Scientist: What is the target, and where does the binder sit?

Colleague: The target is a transposase, or possibly one domain of it. An 88-residue minibinder lies across a site made of helices, strands and loops. All structures and binding effects here are computed, not measured.

Scientist: The target sequence is MRTRTLRFGLYADQQGLAWVREVVVAAVGSRSARIVGESVVRTFSGSELTTADVYDLLAEQWAVEHPGRSSGAREPVELRVHLVCSLRTWRAIRKTVIKALCPEGTAPHVCRVPWMAA

The starting binder, our first template, is GLFHKFIIKYVLTMTAELFEAWAKKKGGIDIKKITEAELKTLLKELVKDFFEGDGDYSDQDIETMKILAEYVDELVEPIFKLLKVMAQ

Computed backbone of the complex, before any changes:
Amino acid sequence: MRTRTLRFGLYADQQGLAWVREVVVAAVGSRSARIVGESVVRTFSGSELTTADVYDLLAEQWAVEHPGRSSGAREPVELRVHLVCSLRTWRAIRKTVIKALCPEGTAPHVCRVPWMAA
Amino acid sequence: GLFHKFIIKYVLTMTAELFEAWAKKKGGIDIKKITEAELKTLLKELVKDFFEGDGDYSDQDIETMKILAEYVDELVEPIFKLLKVMAQ
Repeated sequence: MRTRTLRFGLYADQQGLAWVREVVVAAVGSRSARIVGESVVRTFSGSELTTADVYDLLAEQWAVEHPGRSSGAREPVELRVHLVCSLRTWRAIRKTVIKALCPEGTAPHVCRVPWMAA
Repeated sequence: GLFHKFIIKYVLTMTAELFEAWAKKKGGIDIKKITEAELKTLLKELVKDFFEGDGDYSDQDIETMKILAEYVDELVEPIFKLLKVMAQ
């Protein structure tokens, strides 16, 4: 088994981040995987792009979903979760997180936290 | 310009994943070194290979590729930015 990283672009405040962390922990659940690290970043090593640049569409999604409402403390960030697991288990966890973040799929809905999986 | 938010969310997530798998299988593509213009050409080739091939794809992957085929010119930049940071 290798260390593998889940990466999610999020338009989140502290409460949104806490919720997504809980979603990730639940998705790991009883699977053959171990969380060995976590970070939230706003910049990328080796690039002048920021998370605000890469995930700019998430702020736009918020505005469309909440017309006339303030986004508060929300900002585009990347949540990184480092797992020791197989590639198959990594894919299963990632898919489970995406399903939990967006249970309606492509149907119109309001996302609690606008997201993108890297 | 941007289009419907649900299209953006699912197409970007699924296209980057499908593109990486396709590029690895095709060979000779260094994702870290491609330009945005080359990505546009490769995304069009991905769409062509997807629909001309006989692979078993989920309904969600099929829907993603149909949307990519329609909006490729608008999606190149956000996909390019995502791929560049994924290559870290």

What's the verdict on a candidate combining I7N, I8V, Y10S and L12V?

Colleague: Very favourable: predicted binding improves greatly, and it becomes the template. Binder Ile7 has no steady contact, whereas Asn7 hydrogen-bonds to the backbone of target Gly105 and Thr106. Binder Val8 settles against target Leu57, and Val12 still meets target Met116. Binder Ser10 bonds to target Gly105 instead of Cys102 and loses most of the tyrosine's packing. The pose also shifts, bringing binder Phe3 onto target Leu57, Glu60 and Gln61, so no single mutation gets the credit.

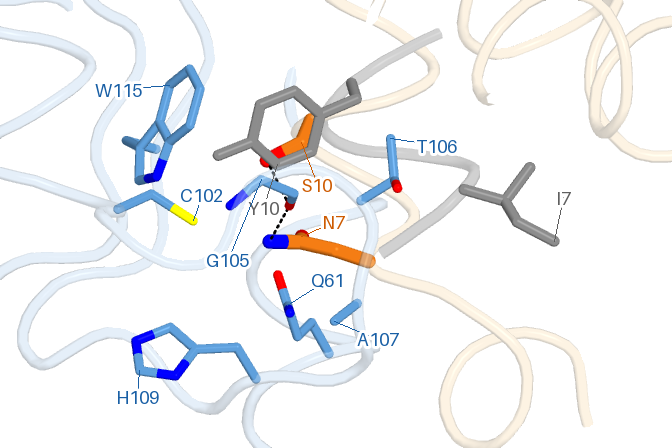
Y10S and I7N near target Cys102, Gly105, Thr106 and Trp115, with old side chains gray, new ones orange and target residues blue. Each close-up shows one of several predicted models, with close polar atoms joined by dashes; only those that persist from model to model count as bonds in the text.

Scientist: Sort S10P with V85E into one of three bins: stronger binder, weaker binder, or no change.

Colleague: Weaker binder, by prediction. Binder Pro10 gains packing but loses serine's hydrogen bond to target Gly105. Binder Glu85 forms a salt bridge with target Arg7 but gives up valine's contact with target Val54. Proline may strain the first helix, or a charge may suit that partly nonpolar patch poorly.

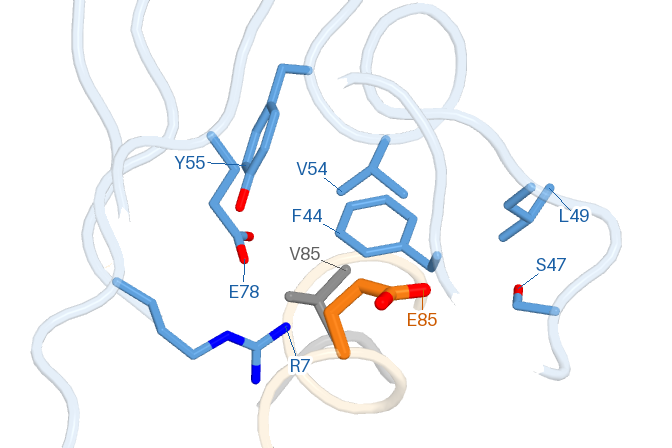
V85E beside target Arg7, Phe44 and Val54.

Scientist: Is the candidate with F3S, N7L, Q60E and L82E better, worse, or the same as the template?

Colleague: Far worse in the predictions, with no reliable placement from which to read new contacts. In the template, binder Phe3 covers a target helix, Asn7 bonds to a target loop, and Leu82 rests on target Met116 and Ala118. Removing the ring or charging that leucine's position could be costly, but the effects can't be separated.

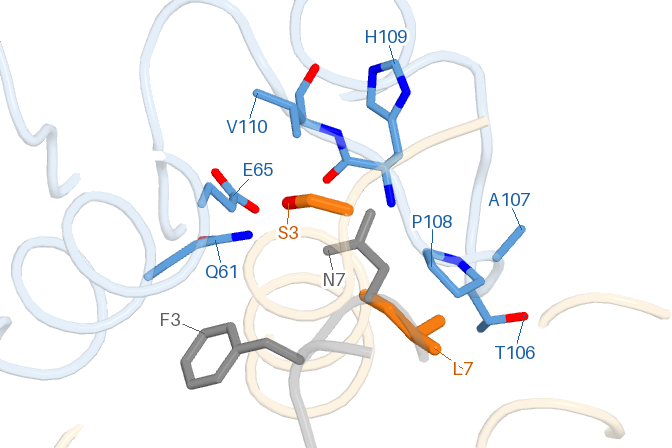
N7L and F3S laid onto the template's pose, near target Gln61, Thr106 and His109.

Scientist: For K81H with L82M, which way does binding move, if at all?

Colleague: Sharply downward, as modelled. Binder Lys81 makes a salt bridge with target Asp56 and a hydrogen bond to the backbone of target Asp53; His81 makes neither. Binder Met82 keeps leucine's partners and adds target Ala117. Losing the long, positive lysine therefore looks the likelier cause.

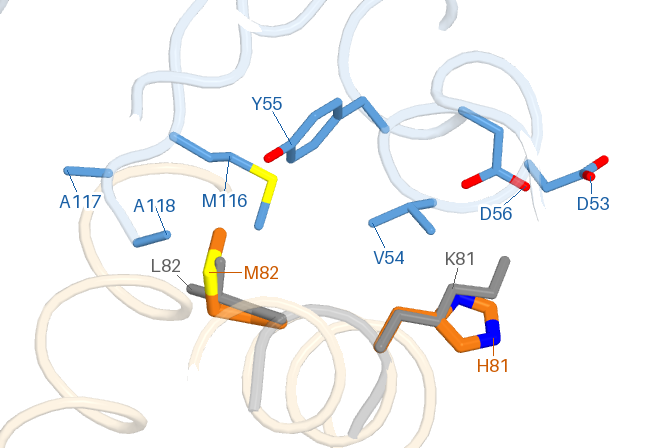
K81H and L82M with target Asp53, Asp56, Met116 and Ala118.

Scientist: Is S10Y deleterious to binding?

Colleague: No, it is predicted to be highly advantageous, and it enters the template. Binder Tyr10 gives up serine's hydrogen bond but lies against target Gly105 and Thr106 as well as Trp115. Elsewhere, binder Met14 reaches target Ile98, and binder Gln60 bonds to target Thr106. The large ring probably fills space that serine leaves empty, suggesting that the first candidate improves despite Y10S.

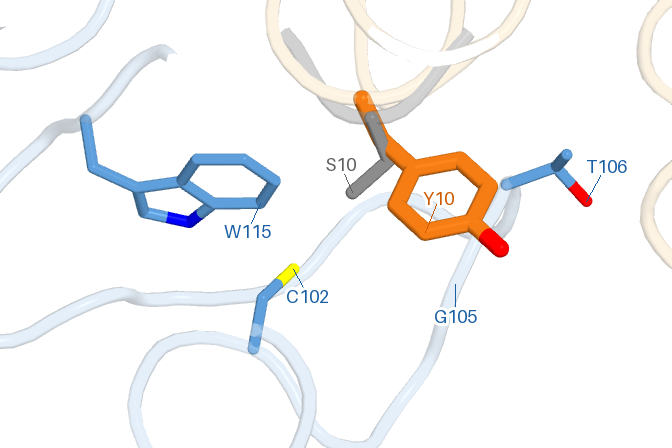
S10Y among target Cys102, Gly105, Thr106 and Trp115.

Scientist: What's the verdict on H4N with V85A?

Colleague: Neutral. Computed binding is about unchanged, so the template stays. Binder Asn4 only grazes target Val64, where histidine packs. Binder Ala85 retains valine's contacts with target Phe44 and Val54, and its hydrogen bond to target Arg7 uses the binder's backbone, which needs no particular side chain.

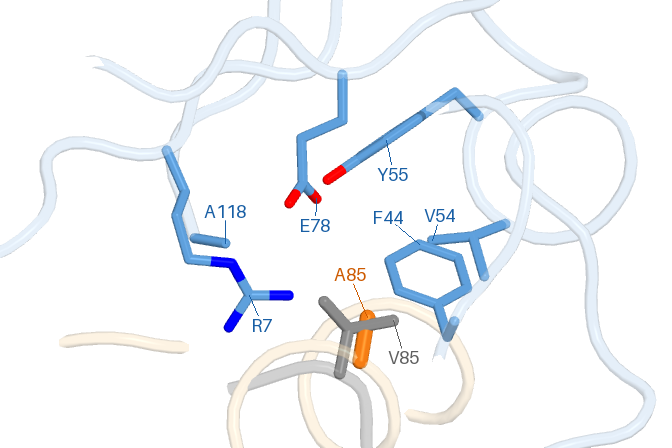
V85A facing target Arg7, Phe44 and Val54.

Scientist: Which bin takes V11Y, E63Y, P78F and Q88M together: stronger, weaker, or no change?

Colleague: No appreciable change is predicted. Binder Tyr11 gains packing against target Thr106 while binder position 63 mostly loses it. Binder Phe78 and Met88 keep their predecessors' partners, target Leu57 and Phe44 respectively. Binder Asn7 also loses its hold on target Thr106, so gains and losses may cancel.

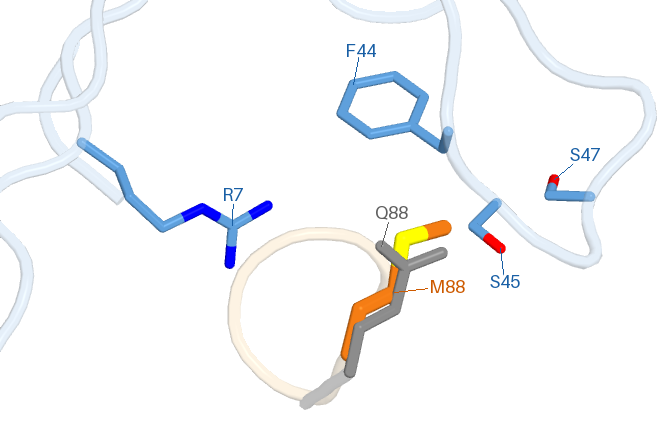
Q88M near target Arg7, Phe44 and Ser45.

Scientist: Is H4N alone better, worse, or the same?

Colleague: About the same, by prediction. Binder His4 leans on target Val64, while asparagine only brushes it and target Pro108. That packing appears to contribute little.

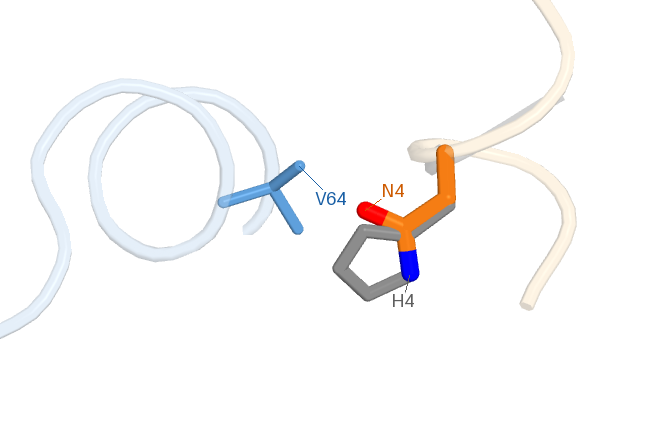
H4N beside target Val64.

Scientist: For F3W with Y10F, indicate the direction of any change.

Colleague: Downward: modelled binding deteriorates. Binder Trp3 lacks phenylalanine's contact with target Glu60, and binder Lys9 loses its salt bridge to target Glu65. Binder Phe10 keeps all of tyrosine's packing partners. The bulkier tryptophan may disturb its neighbours, or the tyrosine hydroxyl may matter in a way the contacts don't show.

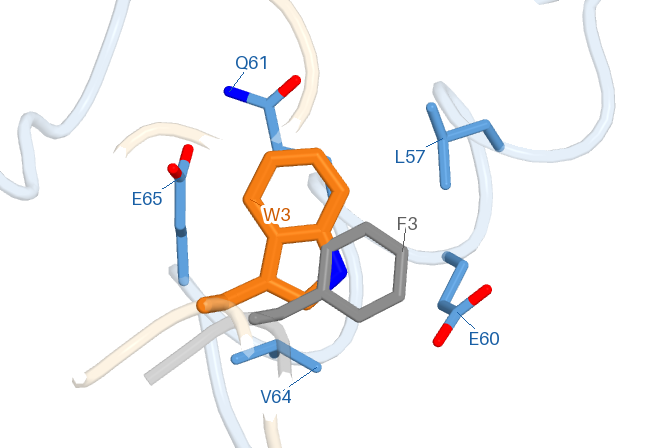
F3W with target Leu57, Glu60, Gln61 and Val64.

Scientist: Is N7P with V85A deleterious?

Colleague: No, it is computed to be roughly neutral. Binder Pro7 loses asparagine's hydrogen bonds to target Gly105 and Thr106 but nestles against target Thr106 and His109. Binder Ala85 again keeps valine's contacts, and binder Val8 gains a backbone hydrogen bond to target Gln61. The new contacts may offset the lost ones.

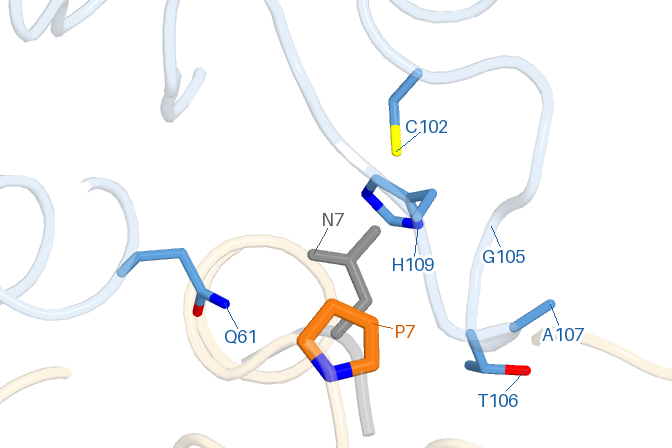
N7P near target Gly105, Thr106 and His109.

Scientist: What's the verdict on G1N with K9S?

Colleague: Favourable: predicted binding improves, and both mutations join the template. Binder Lys9 packs broadly and pairs with target Glu65. Ser9 instead hydrogen-bonds to target Gln61 and the backbone of target Trp115, while binder Thr13 gains a bond to the backbone of target Ala117. Binder Asn1 merely skims target Val64, where glycine has no steady contact. A close polar fit by serine seems the likelier explanation, though neither mutation appears alone.

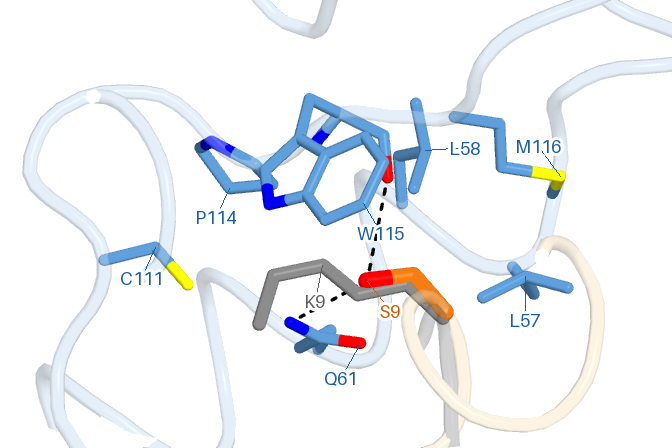
K9S among target Leu58, Gln61, Pro114 and Trp115.

Scientist: Sort E17D, Q60E, T64I and V85A together: stronger, weaker, or no change.

Colleague: Essentially no change is expected. Binder Asp17 keeps the salt bridge to target Arg94, though not glutamate's packing. Binder Glu60 loses glutamine's hydrogen bonds to target Thr106, binder Ile64 stays as peripheral as threonine, and binder Ala85 preserves valine's contacts. Those lost bonds seem dispensable in this combination.

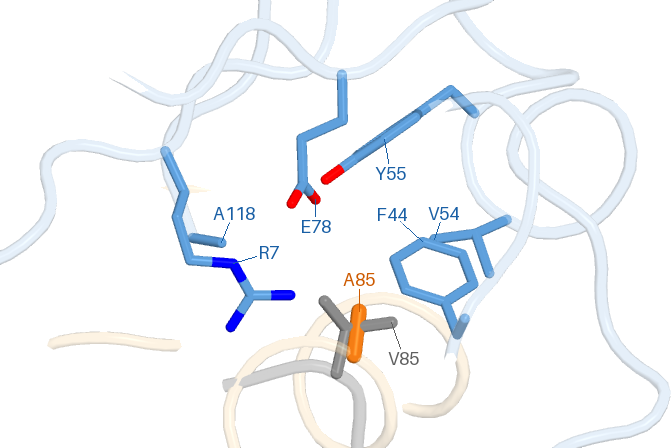
V85A with target Arg7, Phe44 and Val54.

Scientist: Is F3W with V85F better, worse, or the same as the template?

Colleague: Much worse, as computed. Binder Trp3 keeps phenylalanine's partners this time. Binder Phe85 adds packing against target Arg7 and Glu78 but loses the backbone hydrogen bond to that arginine, and binder Lys81 lets go of target Asp53 and Val54. A ring at 85 may wedge this end away, although F3W could share the cost.

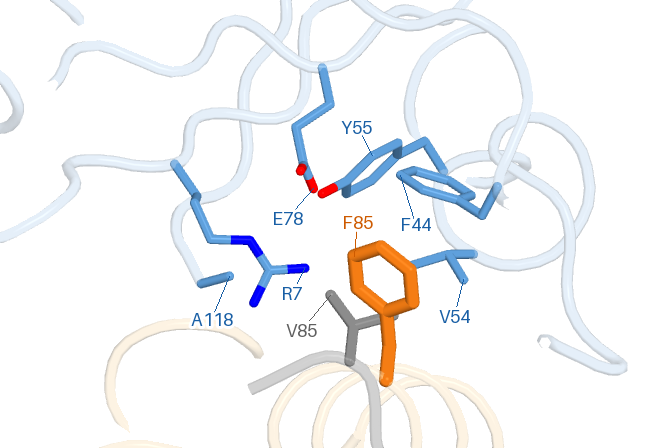
V85F among target Arg7, Phe44, Val54 and Glu78.

Scientist: In which direction, if any, does F3H move binding?

Colleague: Neither, to any notable degree, in the predictions. Binder His3 loses phenylalanine's contact with target Leu57, but still lies against target Glu60, Gln61 and Val64 and adds a hydrogen bond to that glutamate. A compact polar ring apparently makes an even trade.

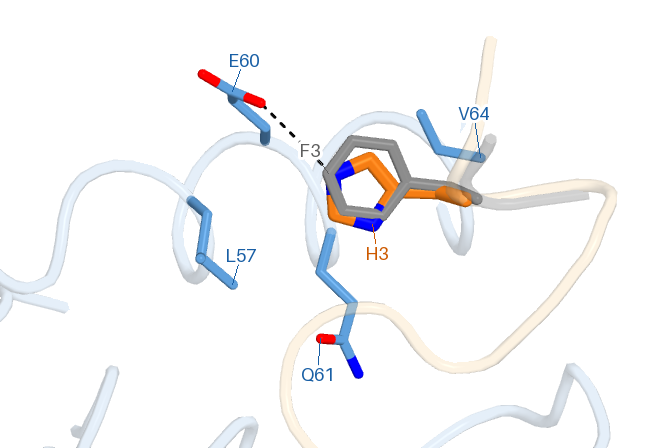
F3H beside target Leu57, Glu60, Gln61 and Val64.

Scientist: Is K5Y deleterious?

Colleague: No, its modelled effect is about neutral. Lysine and tyrosine at binder position 5 both scarcely reach target Pro108, so the ring seems to find little to grip. Binder His4 slips off target Val64 and binder Ser9 loses its backbone bond to target Gln61, without evident cost.

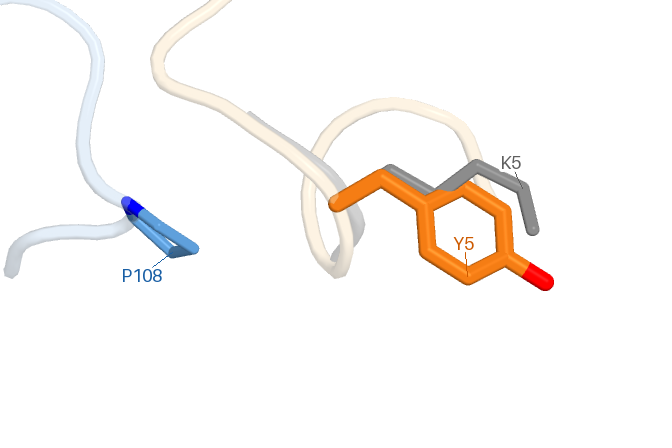
K5Y near target Pro108.

Scientist: What's the verdict on V8M?

Colleague: Neutral, with predicted binding much the same. Binder Met8 rests on target Leu57, which valine only grazes in this template. However, binder Asn7 loses packing with target Thr106 and a hydrogen bond to target His109, perhaps cancelling the gain.

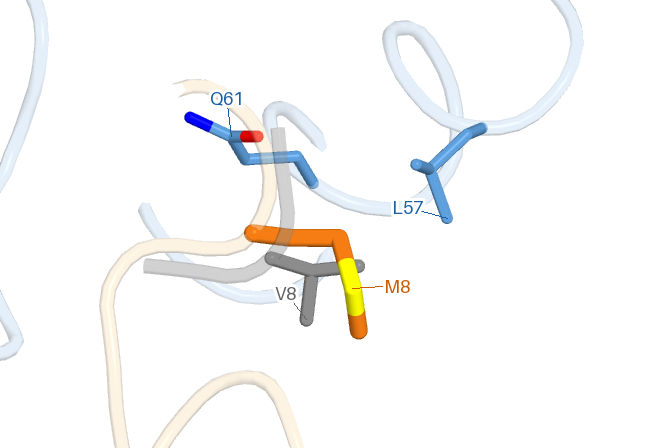
V8M beside target Leu57 and Gln61.

Scientist: Which design comes out best overall?

Colleague: The template carrying G1N, I7N, I8V, K9S and L12V, with binder Tyr10 as at the start. It is predicted to bind far better than the starting binder, with a confidently modelled interface.

Its sequence is NLFHKFNVSYVVTMTAELFEAWAKKKGGIDIKKITEAELKTLLKELVKDFFEGDGDYSDQDIETMKILAEYVDELVEPIFKLLKVMAQ

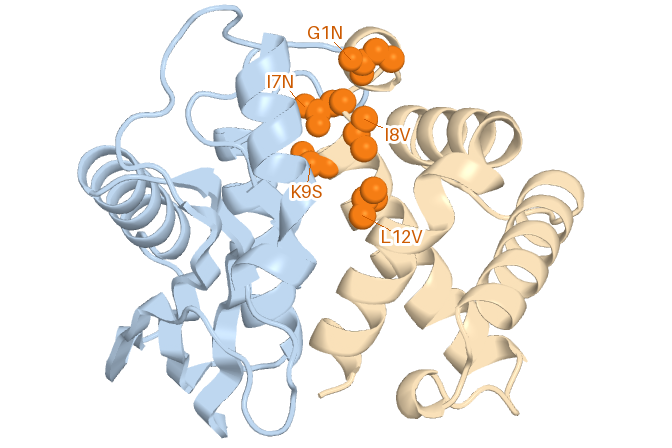
The whole final complex, with the target pale blue, the binder pale orange and side chains that differ from the start as orange spheres.

Scientist: So what does this target want from a binder?

Colleague: On the binder's first helix, the predictions most clearly favour tyrosine over serine at 10, against target Gly105, Thr106 and Trp115. Less directly, they favour a small hydrogen-bonding residue at 9, bridging target Gln61 and Trp115. Binder Val12 and Thr13 follow the target strand, and either acidic residue at 17 can pair with target Arg94. In the binder's opening loop, phenylalanine or histidine suits position 3, and asparagine or apparently proline suits 7.

On the binder's third helix, they favour lysine at 81 for target Asp53 and Asp56, leucine at 82 for target Met116 and Ala118, and a small nonpolar valine or alanine at 85 for target Phe44 and Val54.

They argue against tryptophan or serine at binder position 3, proline at 10, histidine at 81, glutamate at 82 or 85, and phenylalanine at 85, though each warning comes from combined mutations. Changes at binder positions 4 and 5 make little predicted difference, and extra bulk seems useful only where it fills a gap without displacing neighbouring contacts.